Side-chain substitutions in a minibinder against a DUF3828 protein

The target is a DUF3828 domain-containing protein from Pseudomonadota.

Target sequence: MRFLCAISLWLSAFAAIASESPARTVQTFYAWTIAPEHADGDVAQVRHLLGRELFAALEAQRAYEAACAKLVPADIKPHMLDQSPFFLWPDQPTALVSTTEQAKGDTARVRARLAVDGLQWTDTVVLGRQDDRWVILDIAWQEGTLTRRLADFAAQRCTQ

Starting binder sequence: MFEGFAYLYLKELRAYFKALVREAEEDPQNADKLLEKMRKARERFKERYPDFSEEADEIAEELEAEIRRLQ

Folding the sequences together gives this model.
Amino acid sequence: MRFLCAISLWLSAFAAIASESPARTVQTFYAWTIAPEHADGDVAQVRHLLGRELFAALEAQRAYEAACAKLVPADIKPHMLDQSPFFLWPDQPTALVSTTEQAKGDTARVRARLAVDGLQWTDTVVLGRQDDRWVILDIAWQEGTLTRRLADFAAQRCTQ
Amino acid sequence: MFEGFAYLYLKELRAYFKALVREAEEDPQNADKLLEKMRKARERFKERYPDFSEEADEIAEELEAEIRRLQ
């Protein structure tokens, strides 16, 4: 009985540190992102799933949008990120149908099949190793990428 | 000032419509559904950014034609 309890404690701790695959990371991310209560959700809640640079870019976009909102008339939207930044506007998927993982060394790609209203499409999530974990570095849509979108917005002056 | 935002907004709309064309290429039996999604997105865009309505219509007409060719 003591021996089995000690083994369970060690295995549980070790498994928790080492158990997240690229596909599981993506599944957890989309479970959060798709939930209706997170449509305007704080990306800090999923910071542990995001690469350091991607998280910083998302936080910078929030700061940029807040600054822009003060400088334009209330009836003009200065950006299209008034819903989740993780999908092409105006899509908001309601389901993650499947994931297909391909990993090579310290990089991975996960093809995520998403669905809404009887239509499906595939987005590709790019992951890398950071701090001994798989984290999301980018999302490639059928057209364009999340990191390119964030860079394009960051390059745009908001004010006049 | 608003010209720079027009570029970004129209780029996002074009990216979405191109994605719908790729979806139609993958599964042409969904073409009517995808044309309806494109129409709804165009109208939602024009409601939100009325100053860019002509440009949105031009993009939509171009990409709708791509989907119709698959039918």
């Amino acid at each position: 009985m003591r021996f089995l309890c000690a083994i369970s404690l060690w295995l549980s701790a070790f498994a928790a540190i080492a158990s997240e695959s690229p596909a599981r990371t993506v599944q957890t991310f989309y479970a959060w992102t798709i939930a209706p209560e997170h449509a305007d959700g704080d990306v800090a809640q999923v910071r542990h799933l995001l690469g350091r640079e991607l998280f910083a870019a998302l936080e910078a976009q929030r700061a940029y949008e807040a600054a822009c909102a003060k400088l334009v008339p209330a009836d003009i939207k200065p950006h299209m990120l008034d819903q989740s930044p993780f999908f092409l506007w105006p899509d908001q998927p309601t389901a993650l149908v499947s994931t297909t993982e391909q990993a090579k060394g310290d990089t991975a790609r996960v093809r995520a099949r998403l669905a809404v209203d009887g239509l499906q499409w595939t987005d590709t999530v790019v992951l890398g190793r950071q701090d001994d974990r798989w984290v999301i570095l980018d999302i490639a849509w059928q057209e364009g990428t999340l990191t390119r979108r964030l860079a394009d917005f960051a390059a745009q002056r908001c004010t006049q | 000032m608003f010209e720079g935002f027009a570029y970004l907004y129209l780029k996002e709309l074009r990216a979405y419509f191109k994605a719908l064309v790729r979806e139609a290429e993958e599964d042409p039996q969904n073409a009517d559904k995808l044309l309806e999604k494109m129409r709804k997105a165009r109208e939602r865009f024009k409601e939100r950014y009325p100053d860019f309505s002509e440009e949105a219509d031009e993009i939509a007409e171009e990409l709708e034609a791509e989907i119709r060719r698959l039918q």

Every structure and every effect on binding described here was predicted by computer, not measured.

Trial 1 applied E12D/R48K to the starting binder. E12, in helix 1, touched target M80 and formed a salt bridge with target R149, while R48, in helix 2, paired with target D82 beside target K77. Predicted binding deteriorated sharply. Both salt bridges survived, but D12 no longer reached M80, and binder Y9 lost target H79. Preserving charge was apparently not enough when the side chains were shortened.

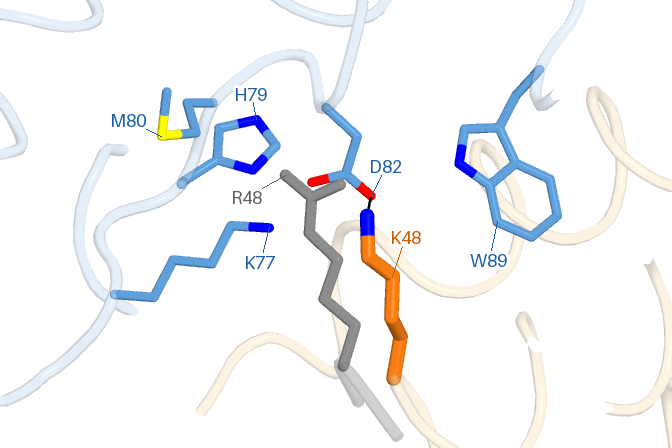
R48K near target K77, M80 and D82, with the old side chain in gray, the new one in orange and target residues in blue. Here and below, any dashes link polar atoms that lie close in one sampled model; the description keeps to bonds found in a majority of the models.

Trial 2 made Y9F/F45W. Y9, in helix 1, hydrogen-bonded to the target backbone at K77, P78 and H79, and F45, in helix 2, lay against target M80 and W89. The target was predicted to find this variant a looser partner. F9 only grazed M80, and W45 kept only W89. Phenylalanine lacks the hydroxyl needed for those hydrogen bonds, a plausible cost, though F45W may have contributed.

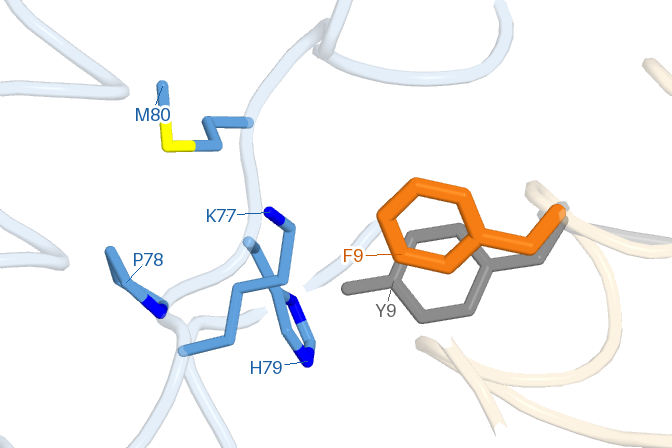
Y9F beside target K77, P78, H79 and M80.

Trial 3 paired F2V/E12V. F2, at the start of helix 1, rested on target V72 and I76, and E12 contacted target M80 and R149. There was reason to expect much weaker binding. The variant could not be placed reliably on the target. Valine offers less surface than phenylalanine and less reach than glutamate, but the two effects could not be separated.

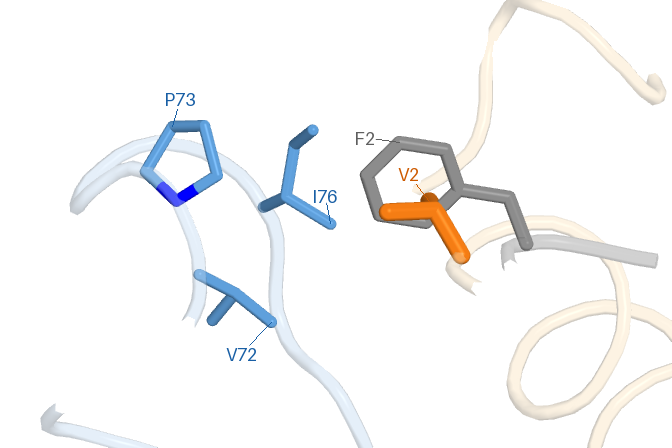
F2V overlaid on the starting pose, near target V72, P73 and I76.

Trial 4 introduced L8R/R22L in helix 1. L8 sat against target D152, F153 and Q156, while R22 hydrogen-bonded to the backbone of target Q142 and paired with target E143. Modelled binding deteriorated greatly, and no dependable arrangement of the complex emerged. Placing a charge against F153 and removing the partner of E143 could each have been responsible.

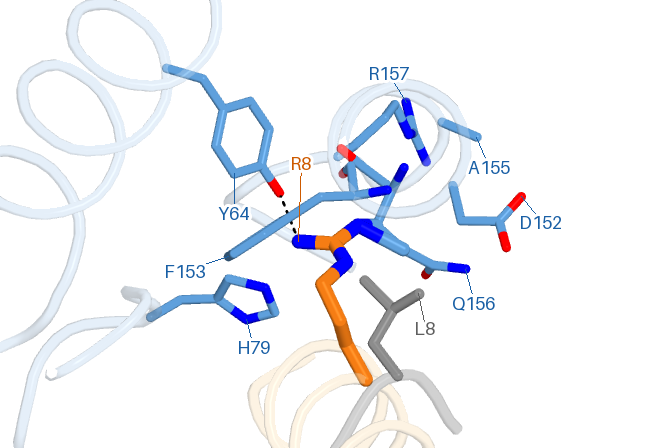
L8R near target D152, F153 and Q156.

Trial 5 made N30V in the loop between the binder's helices, where asparagine touched target L119. The target was predicted to find this a tighter partner, and it became the current lead. V30 kept the contact, and its nonpolar side chain probably suited leucine better than an amide did. Helix 1 also settled differently: L20 and E23 met target W89, A19 gained a backbone hydrogen bond with target Q142, and Y16 left target D91.

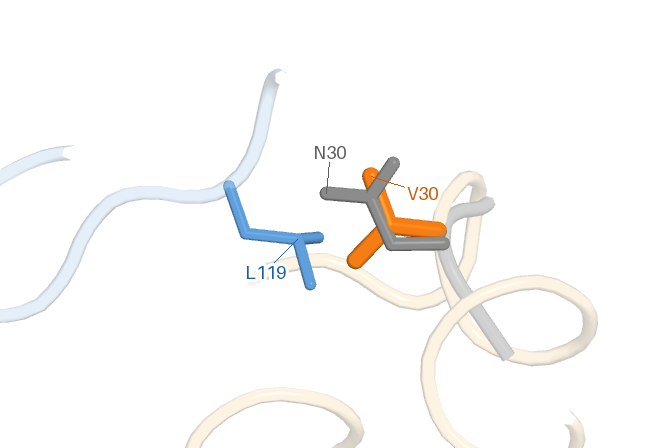
N30V beside target L119.

Trial 6 tested V30A, trimming the valine that lay on target L119. Binding was expected to be weaker than in the current lead, so V30 stayed. Alanine made no lasting target contact, binder A19 and L20 lost target Q142 and W89, and binder Y16 returned to target D91. Position 30 seemed to need enough bulk to reach L119 as well as nonpolar character.

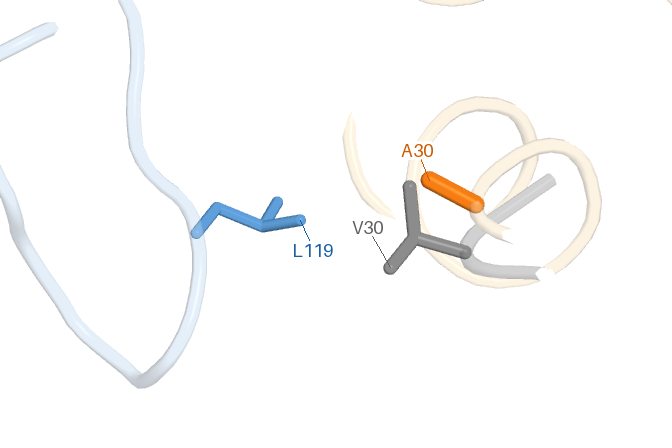
V30A beside target L119.

Trial 7 made L8A, shortening the leucine that spanned target D152, F153 and Q156. Computed binding deteriorated sharply. A8 retained only F153, and farther along the helix L20 and E23 lost target W89. The leucine probably filled space against the target helix that a methyl group could not.

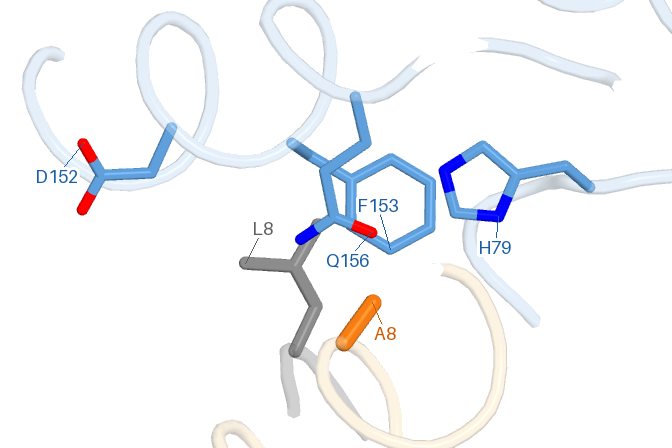
L8A near target D152, F153 and Q156.

Trial 8 combined A19K/L20F in helix 1. A19 lay against target Q142 with a backbone hydrogen bond, and L20 touched target W89. The target was predicted to find the variant a far looser partner. K19 reached target W121 but lost the hydrogen bond, F20 found no consistent partner, and binder R22 lost its salt bridge to target E143. Added bulk at either position may have displaced the helix.

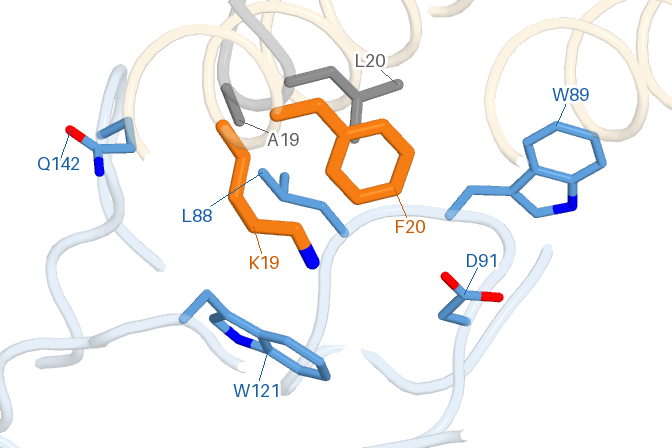
A19K/L20F near target W89, W121 and Q142.

Trial 9 applied F5W/Y49P. F5, in helix 1, contacted target Q156 and C158, while Y49, in a loop after helix 2, brushed target D82. There was reason to expect weaker binding. W5 gained target H79 and M80, including a hydrogen bond to the H79 backbone, whereas P49 stood clear of the target and binder A19 lost its hydrogen bond. Proline may have strained the loop, or tryptophan may have shifted helix 1.

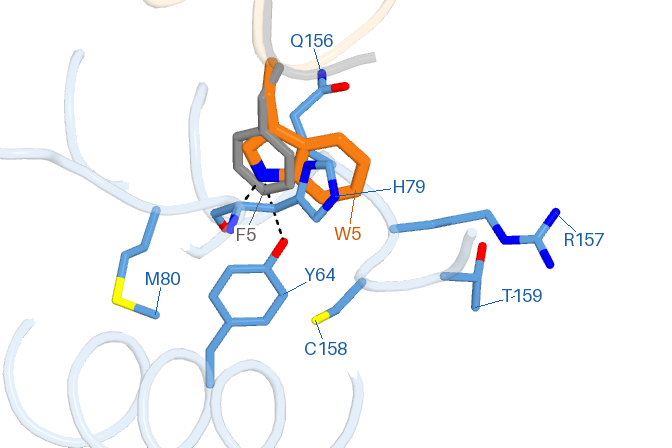
F5W near target H79, M80, Q156 and C158.

Trial 10 made F2I. In the current lead, F2 touched target V72, C158 and T159. Predicted binding remained comparable, and the substitution was not adopted. I2 merely skimmed target Q160, suggesting that the phenylalanine's contacts contributed little.

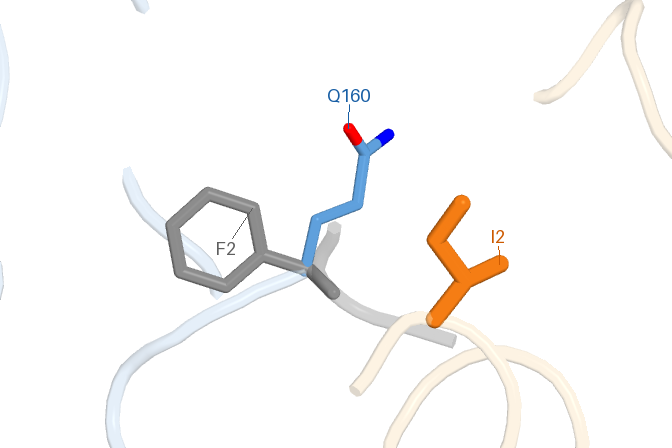
F2I near target Q160, with the earlier binder overlaid on the new pose.

Trial 11 tested R22N. The arginine lay against target Q142 and formed a salt bridge with target E143. The target was expected to find this a looser partner. N22 still hydrogen-bonded to E143, but binder A19 lost its bond to Q142. A short, neutral amide was probably a poor replacement for a long cation opposite glutamate.

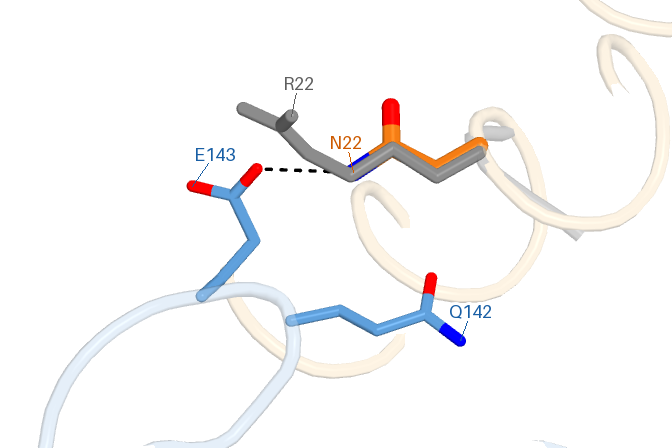
R22N beside target Q142 and E143.

Trial 12 paired Y9F/K18R. Y9 now touched target H79 and hydrogen-bonded to the backbone of target M80, while K18, also in helix 1, contacted target E143. Binding was predicted to be much weaker. R18 kept its contact, but F9 lost the hydrogen bond and lay against target F153 instead. Together with trial 2, this pointed to a role for the hydroxyl, although Y9F was never tested alone.

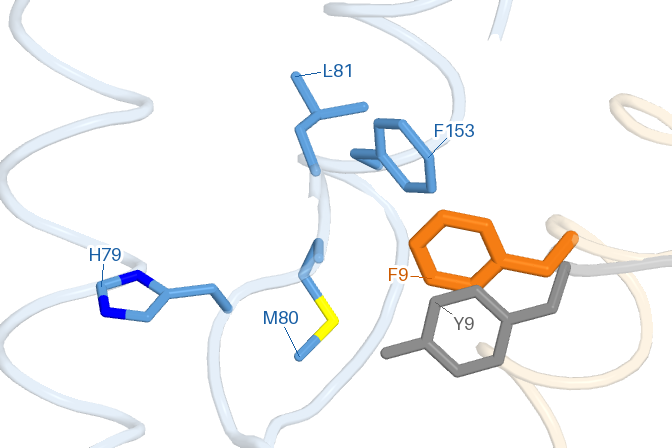
Y9F near target H79, M80 and F153.

Trial 13 made F5S, removing the ring that touched target Q156 and C158. Modelled binding remained comparable, and the current lead kept F5. Serine made only slight contact with target H79 and Q156, so a large side chain appeared dispensable here.

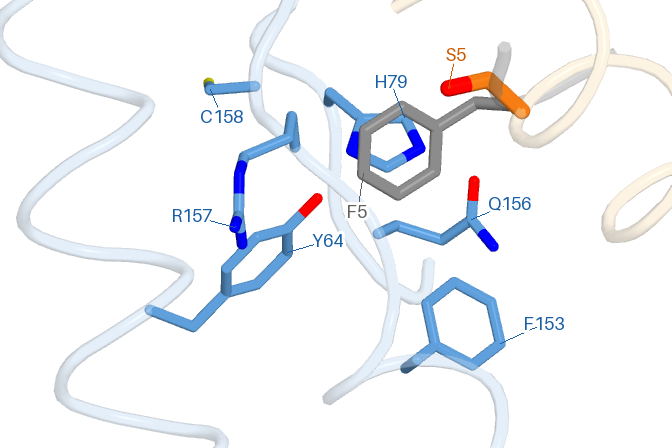
F5S near target H79, Q156 and C158.

Trial 14 introduced K11L in helix 1, where lysine formed a salt bridge with target D152. The target was predicted to find this a much looser partner. L11 had no persistent target contact, and binder A19, L20 and E23 lost interactions with target Q142 and W89. Leucine cannot complement an aspartate, and the salt bridge may have helped position the whole helix.

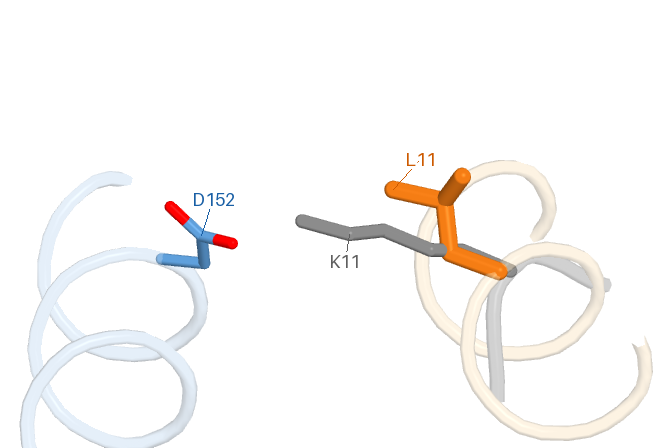
K11L opposite target D152.

Trial 15 made A19H, replacing the alanine next to target Q142. There was reason to expect far weaker binding. H19 touched target L88, W121 and Q142, but its backbone hydrogen bond was gone, as were the contacts of binder L20 with target W89 and binder R22 with target E143. This echoed trial 8 and suggested that a small residue lets the helix approach closely.

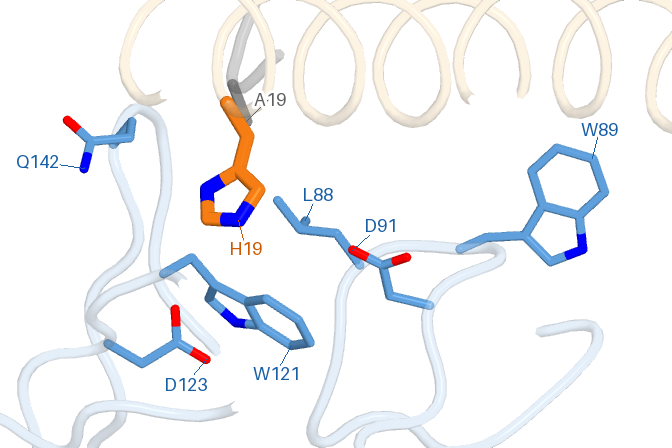
A19H among target L88, W89, W121 and Q142.

Trial 16 tested R48F. The arginine paired with target D82 but also lay near the like charge of target K77. Computed binding deteriorated. F48 still touched D82, and binder R44 took up a salt bridge with it, while binder A19 lost its hydrogen bond. The original ion pair was apparently worth more than relief from any repulsion.

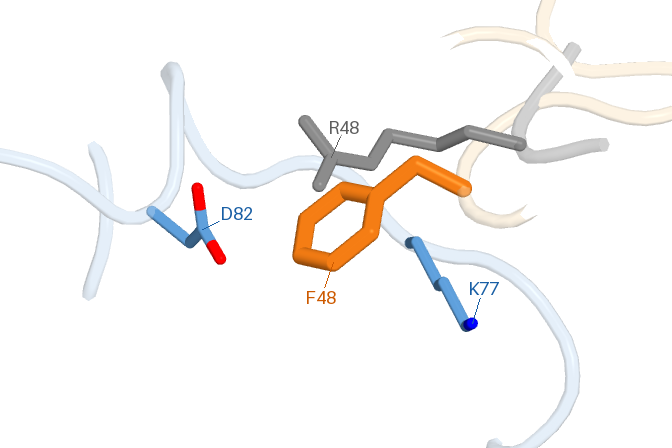
R48F beside target K77 and D82.

Trial 17 made Y16D in the middle of helix 1, where tyrosine lay against target W89 and P90. The target was expected to find this a far looser partner, and the predicted placement of the binder became uncertain. Aspartate probably failed to cover these nonpolar rings and may also have been repelled by nearby target D91.

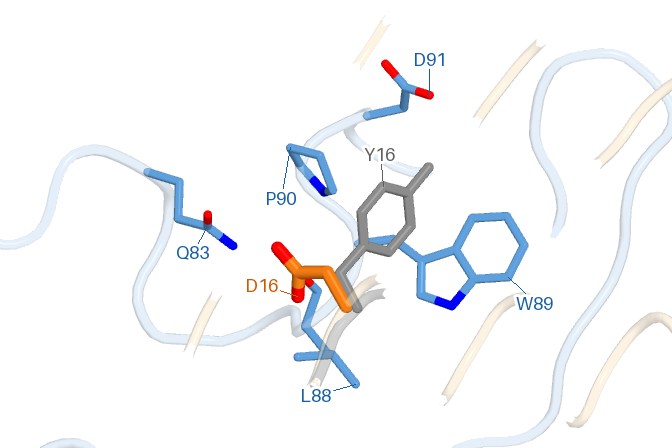
Y16D overlaid on the current lead's pose, near target W89, P90 and D91.

Trial 18 tried F2L at the position touching target V72, C158 and T159. Binding was predicted to be neither stronger nor weaker, and F2 was retained. L2 only grazed target Q160, as isoleucine had. This tolerance hinted that E12V was the costlier substitution in trial 3, though that trial used a different parent and put valine at position 2.

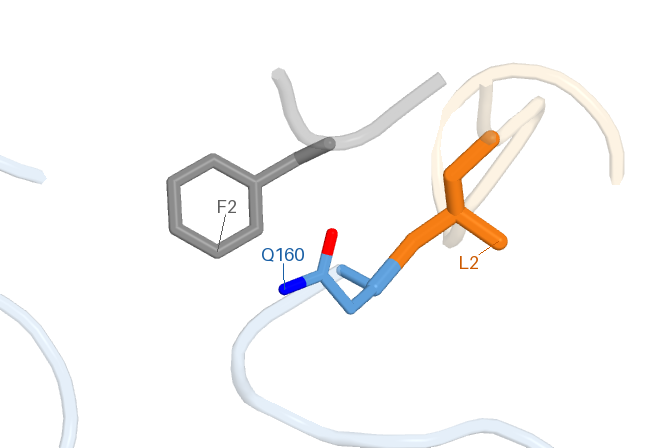
F2L near target Q160, with the earlier binder overlaid on the new pose.

Trial 19 combined E12Y/K37R. E12 paired with target R149 and touched target F153. K37, in helix 2, formed salt bridges with target D91 and D117 and touched target L119. Predicted binding improved, and both substitutions entered the current lead. Y12 gave up the salt bridge but lay against R149, F153 and target D152, hydrogen-bonding to the last. R37 kept its salt bridges and fitted against D91, while binder A15 and Y16 gained target L88. Broader coverage by the ring or the guanidinium group may explain the gain, but neither was tested alone.

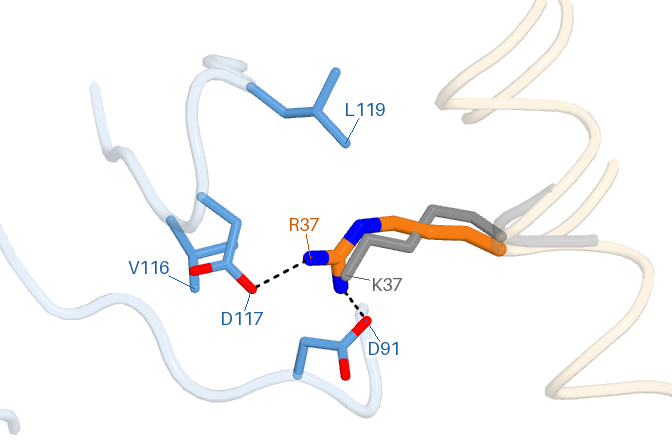
K37R near target D91, D117 and L119.

The best design was therefore E12Y/N30V/K37R, predicted to bind far better than the starting binder, with a confidently modelled interface.

Final binder sequence: MFEGFAYLYLKYLRAYFKALVREAEEDPQVADKLLERMRKARERFKERYPDFSEEADEIAEELEAEIRRLQ

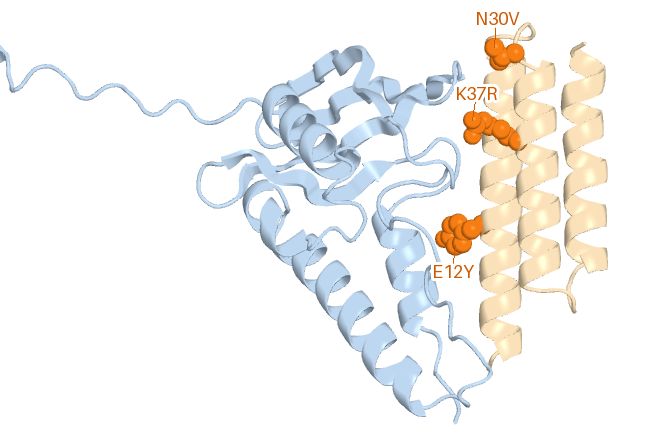
The final complex, with the target in pale blue, the binder in pale orange and the side chains that differ from the start as orange spheres.

For this target, the predictions favor a binder whose first helix carries most of the interface. They favor leucine at position 8 against target F153, tyrosine at 16 over target W89 and P90, and a small residue at 19 beside target Q142. In the loop, valine at 30 suits target L119. Positive side chains are preferred at binder positions 11, 22 and 48, opposite target D152, E143 and D82. Support for tyrosine at 9 and 12, leucine at 20 and arginine at 37 is less direct, coming from paired substitutions.

Binder positions 2 and 5 appear more forgiving. The predictions argue against alanine at 8 or 30, an acid at 16, bulk at 19, and neutral replacements for the cations at 11, 22 and 48, even when such a substitution brings new contacts.